# Reading an antibody interface on a GntR family protein, swap by swap

The target is a GntR family regulatory protein from Pedobacter (possibly one domain of it), a family best known as bacterial transcription regulators: MNNLDNEIESKREPELPIYRKLALSLATDIKAGMYKIGALIPSIGESSKLHGLSIPTIAAAYDLLKKHGIIGLNVSNRYAVKSKNLERFLAEELKMTRQARSQSK

The binder is an antibody Fv, heavy chain (VH) then light chain (VL), and it starts here: VH: EVQLVESGGGLVQPGGSLRLSCAASGFTYGIYNVHWVRQSPGKGLEWVARIFPNLDLIRYADSVKGRFTISADTSKNTAYLQMNSLRAEDTAIYYCSRLDPRLGGGFAYWGQGTLVTVSS VL: DIQMTQSPILLSASVGDRVTITCRASQDIDSYLAWYQQRTNGSPRLLIYSASNLASGVPSRFSGSRSGTDFTLTISSLQPEDEADYYCQQNEEYPLTFGAGTKVEIK

Modelled complex:
Amino acid sequence: MNNLDNEIESKREPELPIYRKLALSLATDIKAGMYKIGALIPSIGESSKLHGLSIPTIAAAYDLLKKHGIIGLNVSNRYAVKSKNLERFLAEELKMTRQARSQSK
Amino acid sequence: EVQLVESGGGLVQPGGSLRLSCAASGFTYGIYNVHWVRQSPGKGLEWVARIFPNLDLIRYADSVKGRFTISADTSKNTAYLQMNSLRAEDTAIYYCSRLDPRLGGGFAYWGQGTLVTVSS
Amino acid sequence: DIQMTQSPILLSASVGDRVTITCRASQDIDSYLAWYQQRTNGSPRLLIYSASNLASGVPSRFSGSRSGTDFTLTISSLQPEDEADYYCQQNEEYPLTFGAGTKVEIK
């Protein structure tokens, strides 16, 4: 118990799930102009390699952005930017970040 | 103009410590990431560590785990590599670099490097 | 860990020659391979990403290709400014690993 717990405690855990942080980071880049409407974003596989994160984790981040209409699959079955109207998504994620920090006090 | 500048290298005895800095300027967007890559005659180019500060995502090469700590201060656009318990095989030029996700995750940006010499 | 085996270690050629450098991955890395140029006293410079895509500002005489786990960097007509060390690097998985390098000299 204690040896395993000590090993786990030595690793930093994020305040929010990593997939939400990744989705927020990508949305911020889209808003800042890194990607235009219709532009391809990195595939789930490419993002997995870039971040060293599992395929399911990347997929969850992309699904969150897709549900908000920020990205979607194009005719070539690749994820592309659909909307730069990100204010609602960004406001919601900032609210969740503040809630997580308040609860950790 | 995008720029990375390393500093903090020098001569240190085995078992000693150094702190390297990587100051970034000119980046307006992109997931900020910093990688440390070192180069020595014996081992060539060797990836050392990386951090995605906004994600709190850190990874180390096995050869430096427990001795090196990577960190970042995003308000200063600066990343750090704290190197403790230094060994002769840590002697190298240390580069900081950034991946560009639009370029297949290639290291598109490199600093000039800072020399670390670990010698008795 | 994925090992990248680069050959030749040293290549001597004349201006105008076609130069080929190879890199073999110890396991499948798909196309997650980059090539870098490093001139004397310089930092690495990205030439090719994703095995075959030319980075911005890189002359068109450089090209990359893949056959399975074998990767090739080609300089179609060697120029004096191409005298440098060349490295391949995989980014399929951590730890990210580099080839040992190829030194290209002008005769």

Binder residues carry H: or L:, and anything without a prefix belongs to the target. Numbers run sequentially along each chain as shown, not by an antibody scheme. Structures and outcomes alike are computed from predicted models; nothing here is measured.

## The starting site

The heavy chain does most of the touching. From CDR-H2, H:L55 sits against K21 and L22, H:D56 forms a salt bridge with K21, H:F52 covers L50 and H51, and H:L57 meets L53. CDR-H3 leans on M34, Y35 and L50. The light chain holds the K49 side, with L:Y32 against E46 and K49, L:E92 in a salt bridge with K49, and L:Y94 bonded to the backbone of L50.

Each round tests one or more swaps on the template, the best design so far. Only a predicted improvement changes the template.

## CDR-H1 and the CDR-H2 face

Round 1 is H:Y32→K, in CDR-H1. The tyrosine has no lasting contact with the target. If I had to sum up H:Y32→K in a word, it'd be better, as a prediction, and it joins the template. The lysine forms a salt bridge with D29, and H:L55 gains a backbone H-bond to K21. The likely reason is simple charge pairing: a positive side chain now faces an acid.

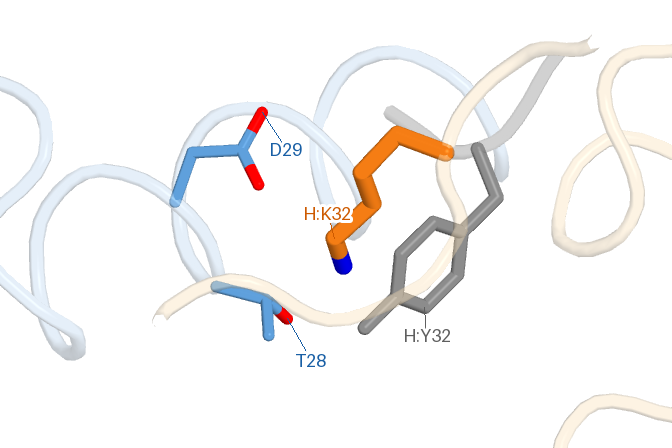
Close-up of H:Y32→K near the target's T28 and D29, with the old side chain gray, the new one orange and target residues blue. In every panel, a dashed line is a polar contact in that particular model; the text counts only contacts that most of the models share.

Round 2 combines H:F52→Y, H:L57→V and H:R59→H, all in CDR-H2. H:F52 covers L50 and H51, H:L57 touches L53, and H:R59 only grazes G52. Owing to the three swaps, the complex is predicted to weaken badly. The tyrosine H-bonds to S25 and keeps H51 but loses L50, while the valine still reaches L53. The whole pose shifts, so the contacts can't say which swap is to blame.

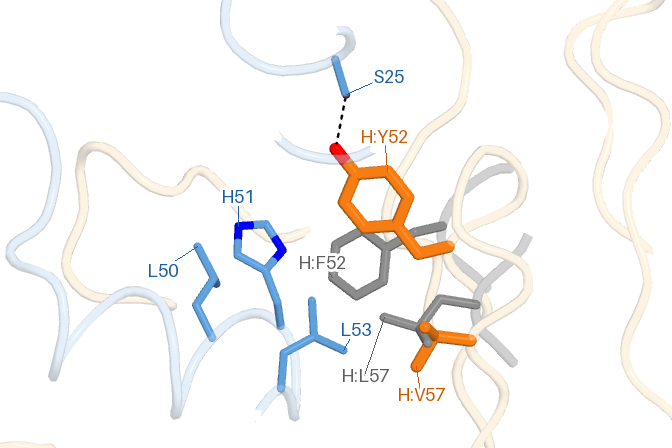
Close-up of H:F52→Y and H:L57→V with the target's S25, L50, H51 and L53.

Round 3 is H:L99→M in CDR-H3, where the leucine rests against L50. The binder bearing H:L99→M is predicted to perform like the template, which stays put. The methionine still rests against L50, although H:F52 loses its own contact there. Both side chains are nonpolar and similar in size, which probably explains the tie.

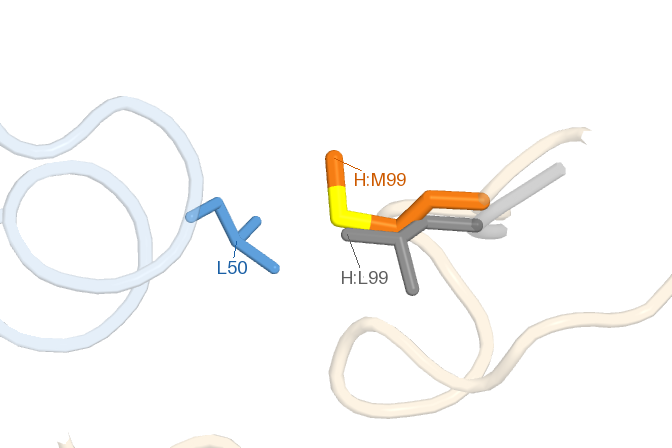
Close-up of H:L99→M beside the target's L50.

Round 4 is H:D56→N. The aspartate has a salt bridge with K21 but also sits close to E15, a like charge. If I had to sum up H:D56→N in a word, it'd be neutral, on the computed ranking. The asparagine gives up the salt bridge, H-bonds to E15 and settles against S10. Losing an attraction and a repulsion together may roughly cancel out.

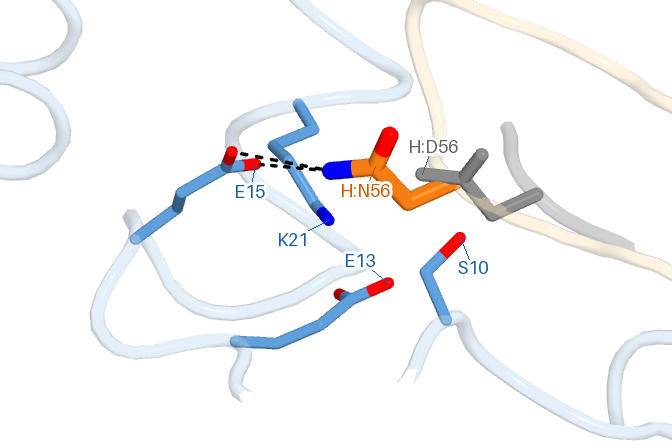
Close-up of H:D56→N with the target's S10, E13, E15 and K21.

## Both chains around L50 and K49

Round 5 brings H:L57→A, H:G105→S and L:E92→D. H:L57 touches L53, H:G105 grazes L50, and L:E92 holds K49 by a salt bridge. Owing to this set, the complex is expected to weaken. The alanine touches nothing steadily, the serine still only grazes L50, and L:D92 keeps its salt bridge and adds a backbone H-bond to K49. The small alanine's lost contact may contribute, but H:D56 also loses K21, and the swaps aren't separated.

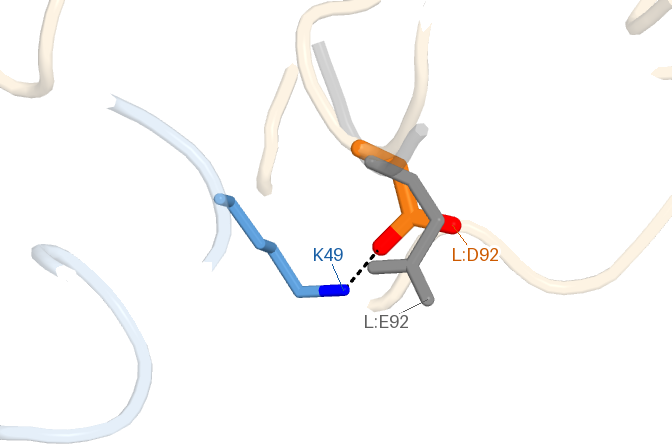
Close-up of L:E92→D at the target's K49.

Round 6 is H:Y29→W, H:R50→K and H:P101→G. H:Y29 lies against A32, G33 and M34, H:R50 H-bonds to the backbone of H51, and H:P101 rests on M34. The binder bearing these swaps is predicted to underperform the template by a wide margin. The tryptophan keeps only M34, the lysine keeps its H-bond, and the glycine merely grazes P42 and L50. Glycine has no side chain to fill the proline's place, a plausible part of the loss, though not an isolated one.

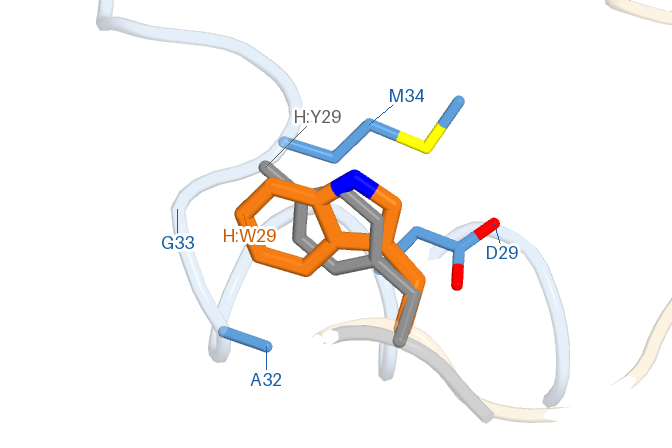
Close-up of H:Y29→W with the target's D29, A32, G33 and M34.

Round 7 is H:K32→I, H:D56→G and H:R102→K. H:K32 pairs with D29 and H:D56 with K21, while H:R102 lies on M34 and Y35 and H-bonds to M34's backbone. If I had to sum up the trio in a word, it'd be worse, and the predicted drop is large. The isoleucine finds no steady partner, the glycine keeps only a backbone-to-backbone H-bond with S10, and H:K102 keeps Y35 but loses M34. An uncharged isoleucine can't pair with D29, which probably hurts, but three swaps came at once.

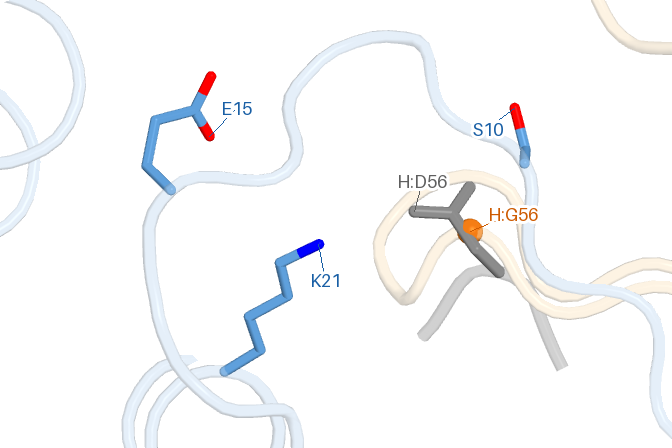
Close-up of H:D56→G with the target's S10, E15 and K21.

Round 8 pairs H:D56→G again with new company: H:I31→L and H:L99→A. H:I31 has no steady contact, H:D56 is as before, and H:L99 sits on L50. Owing to these swaps, the complex is predicted to stay about as it was. H:L31 still touches nothing steadily, H:G56 again bonds S10 through its backbone, and H:A99 only grazes L50. Since H:D56→G is tolerated here, suspicion for round 7 tilts towards H:K32→I or H:R102→K, without settling it.

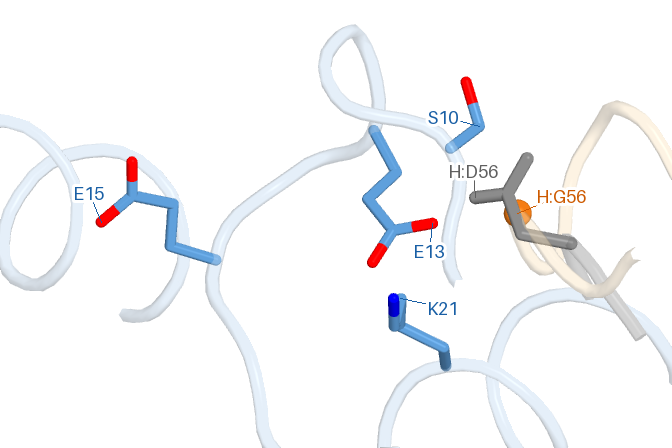
Close-up of H:D56→G, in its second test, with the target's S10, E13, E15 and K21.

Round 9 is H:R50→L, which removes the side chain that H-bonds to the backbone of H51. The binder bearing H:R50→L is predicted to perform like the template. The leucine makes no steady contact, but H:R59 now H-bonds to the backbones of H51 and G52. That neighboring arginine probably covers the loss.

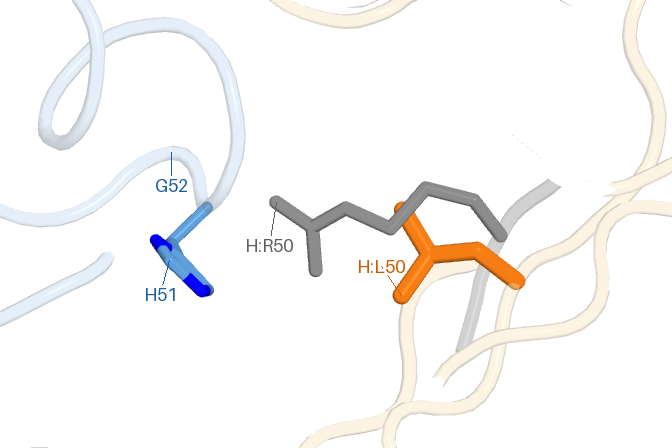
Close-up of H:R50→L near the target's H51 and G52.

Round 10 is H:F52→H, H:L57→I and H:G105→T. In the template, H:F52 covers L50 and H51, H:L57 touches L53, and H:G105 grazes L50. If I had to sum up the three in a word, it'd be worse, as modelled. The histidine H-bonds to H51 but leaves L50, the isoleucine keeps L53, and the threonine gains K49 and L50. The pose shifts too, and H:R102 loses its H-bond to M34. Histidine is more polar than phenylalanine and may suit greasy L50 less well, but the set can't prove that.

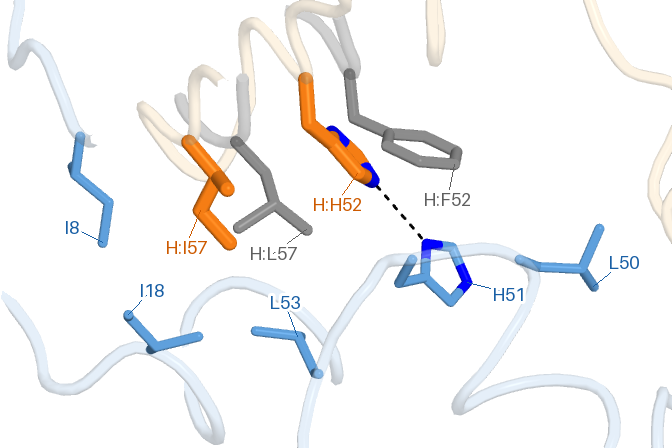
Close-up of H:F52→H and H:L57→I with the target's I8, I18, L50, H51 and L53.

Round 11 is H:N54→D with L:E92→D. H:N54 barely reaches K21, and L:E92 has its salt bridge with K49. Owing to the pair, the complex is predicted to strengthen, and both swaps enter the template. H:D54 H-bonds to S25, as H:K32 now does, while L:D92 keeps the salt bridge and adds a backbone H-bond to K49. The new polar contacts at S25 are the likeliest help, though L:E92→D, part of a losing set in round 5, isn't isolated here either.

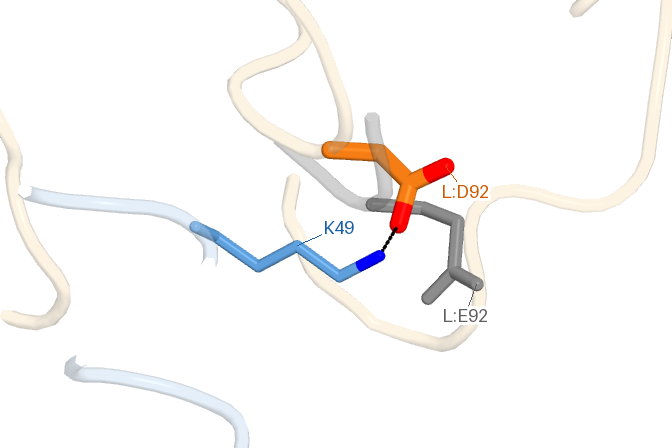
Close-up of L:E92→D, in its second test, at the target's K49.

## CDR-H3, the light chain and position H:56

Round 12 is H:P101→D and L:D92→Y. The proline rests on M34, and L:D92 holds K49 by charge and a backbone H-bond. The binder bearing both swaps is predicted to underperform the template by a wide margin. H:D101 touches M34, P42 and L50, while L:Y92 merely lies against K49. An uncharged tyrosine can't replace the salt bridge, a likely part of the damage. CDR-H2 also loses a backbone-to-backbone H-bond between H:I58 and I8.

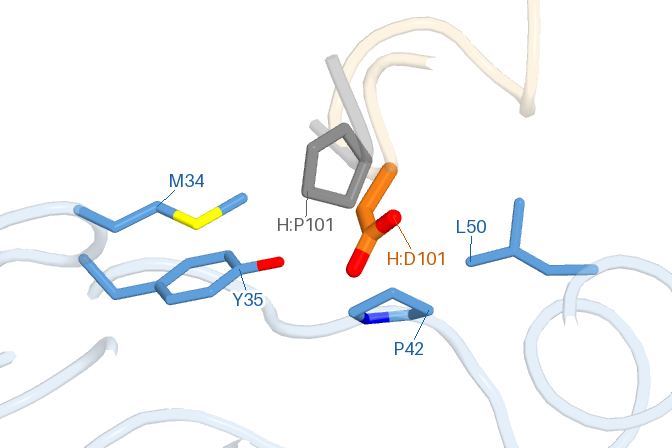
Close-up of H:P101→D with the target's M34, Y35, P42 and L50.

Round 13 is H:D56→W, L:E93→N and L:Y94→L. In the current template, H:D56 bonds S10 and forms a salt bridge with R12, L:E93 touches nothing steadily, and L:Y94 H-bonds to the backbone of L50 and rests on G52. If I had to sum up this set in a word, it'd be worse, again a prediction. The tryptophan only lies against R12, and neither L:N93 nor L:L94 makes a steady contact. Leucine has no polar group to replace tyrosine's H-bond, which may explain some of the loss.

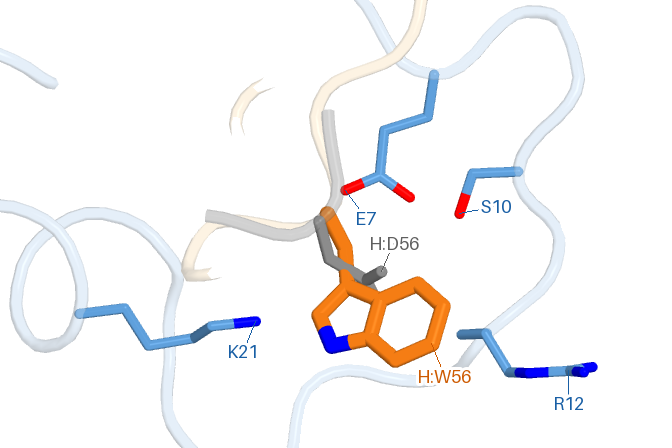
Close-up of H:D56→W with the target's E7, S10, R12 and K21.

Round 14 is H:Y29→L and H:D56→N. H:Y29 lies against A32, G33 and M34, and H:D56 has its S10 and R12 contacts. Owing to the pair, the complex is predicted to hold about as before. The leucine touches D29 and A32, and the asparagine keeps the backbone bond to S10 and H-bonds to E15. As in round 4, the neutral asparagine seems to trade one polar partner for another.

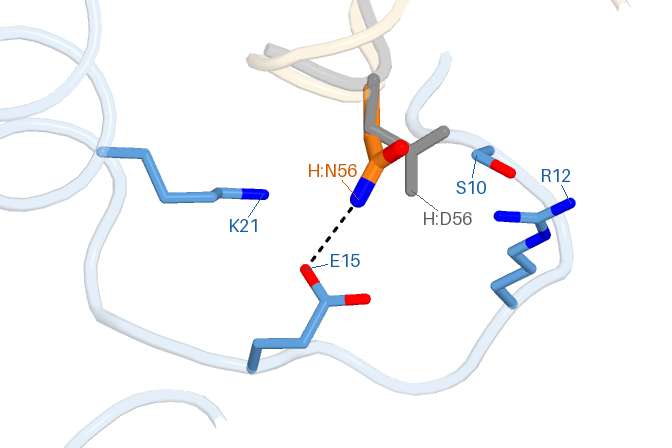
Close-up of H:D56→N, in its second test, with the target's S10, R12, E15 and K21.

Round 15 is H:F52→L and L:Y32→L. H:F52 covers L50 and H51, and L:Y32 covers E46 and K49. The binder bearing both leucines is predicted to fall far short of the template. H:L52 keeps only H51 and L:L32 only K49, while L:Y94 loses its H-bond to L50. Leucine is smaller than either ring and probably covers less surface, but the two swaps can't be told apart.

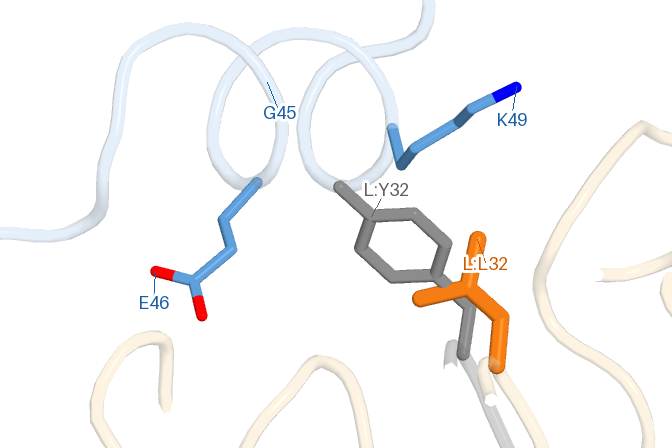
Close-up of L:Y32→L with the target's G45, E46 and K49.

## Back to CDR-H1 and the H2 tip

Round 16 is H:T28→P, H:Y29→N and H:D56→G. H:T28 has no steady contact, H:Y29 lies on A32, G33 and M34, and H:D56 bonds S10 and R12. If I had to sum up the three in a word, it'd be better, on the computed ranking, and all three enter the template. The proline grazes A32, the asparagine H-bonds to D29, and the glycine keeps its backbone bond to S10. A polar side chain facing D29 is a plausible gain, but the credit belongs to the set.

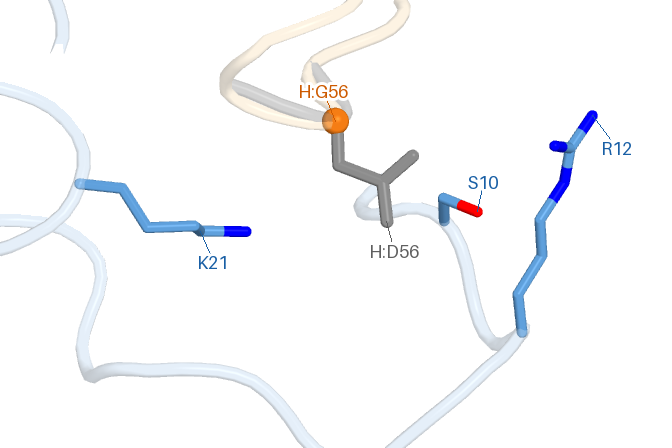
Close-up of H:D56→G, in its third test, with the target's S10, R12 and K21.

Round 17 is L:E93→D, at a position with no steady contact. Owing to L:E93→D, the complex is predicted to stay much as it was. The aspartate makes no steady contact either, and it keeps the same charge, so a tie is unsurprising.

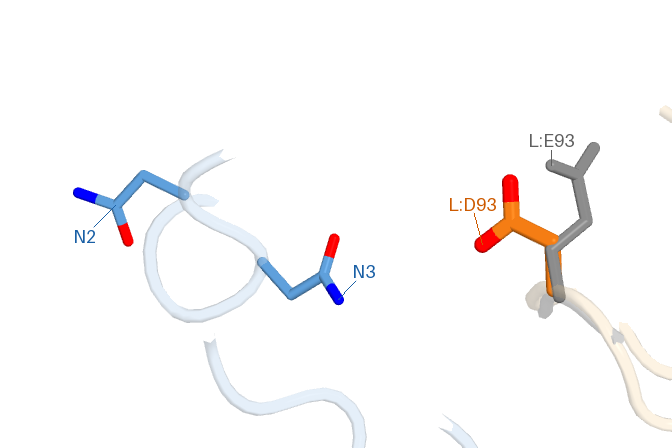
Close-up of L:E93→D near the target's N2 and N3.

Round 18 is H:L55→N and H:R59→K. H:L55 nestles among I18, K21, L22 and H51, and H:R59 forms a salt bridge with E7. The binder bearing both swaps is predicted to underperform the template by a wide margin. The asparagine keeps K21 and H-bonds to L22's backbone but loses I18 and H51, while the lysine pairs with D5 instead of E7. A polar asparagine probably suits this partly greasy pocket poorly, though H:R59→K may share the blame.

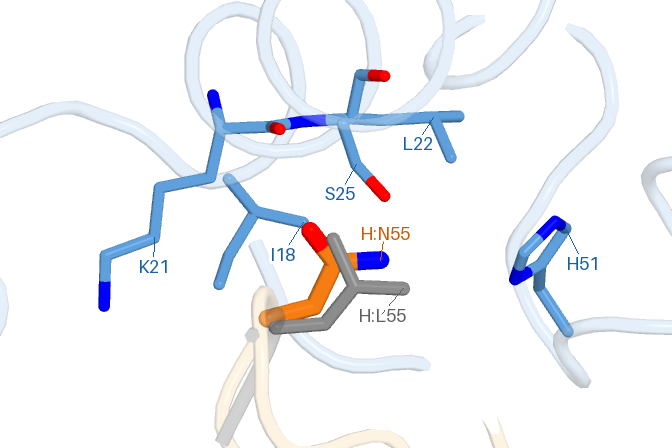
Close-up of H:L55→N with the target's I18, K21, L22, S25 and H51.

## The best design and what this target wants

The best design is the round 16 template, predicted to be far better than the start. It carries H:T28→P, H:Y29→N, H:Y32→K, H:N54→D, H:D56→G and L:E92→D: VH: EVQLVESGGGLVQPGGSLRLSCAASGFPNGIKNVHWVRQSPGKGLEWVARIFPDLGLIRYADSVKGRFTISADTSKNTAYLQMNSLRAEDTAIYYCSRLDPRLGGGFAYWGQGTLVTVSS VL: DIQMTQSPILLSASVGDRVTITCRASQDIDSYLAWYQQRTNGSPRLLIYSASNLASGVPSRFSGSRSGTDFTLTISSLQPEDEADYYCQQNDEYPLTFGAGTKVEIK

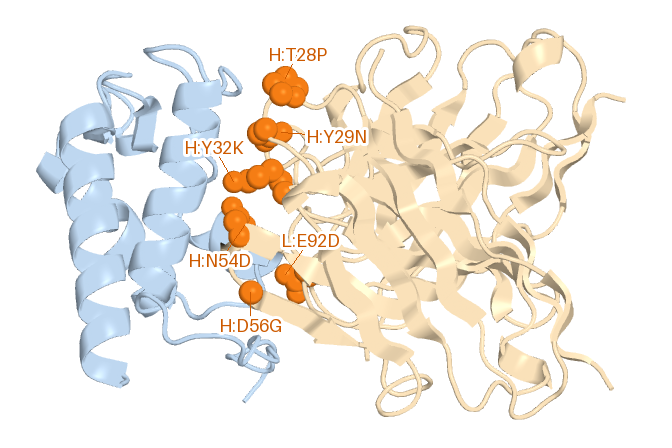
The whole final complex, target pale blue and binder pale orange, with side chains that differ from the start as orange spheres.

The predictions favor charge and polarity matched to the first helices. A lysine at H:32 facing D29 has the clearest support, since it won alone. An aspartate at H:54 near S25 and an asparagine at H:29 near D29 look good but arrived in company.

They also favor a greasy center. Keep leucine at H:55, against I18 and L22, and phenylalanine at H:52, against L50 and H51: tyrosine, histidine and leucine at H:52 all came in losing sets. Leucine at H:57 likewise lost with every replacement, though never alone. Arginine at H:59 and H:102, and proline at H:101, are also safest left in place, with the same doubt.

On the light chain, favor an acid at L:92 for K49, and tyrosines at L:32 and L:94.

Some positions are forgiving. H:99 accepts methionine, H:50 accepts leucine, L:93 accepts aspartate, and H:56 does without its charge, as either asparagine or glycine. What to avoid, on these predictions, is giving up the charge partners of D29 and K49, or putting polar or undersized side chains where L50, I18 and L22 need cover.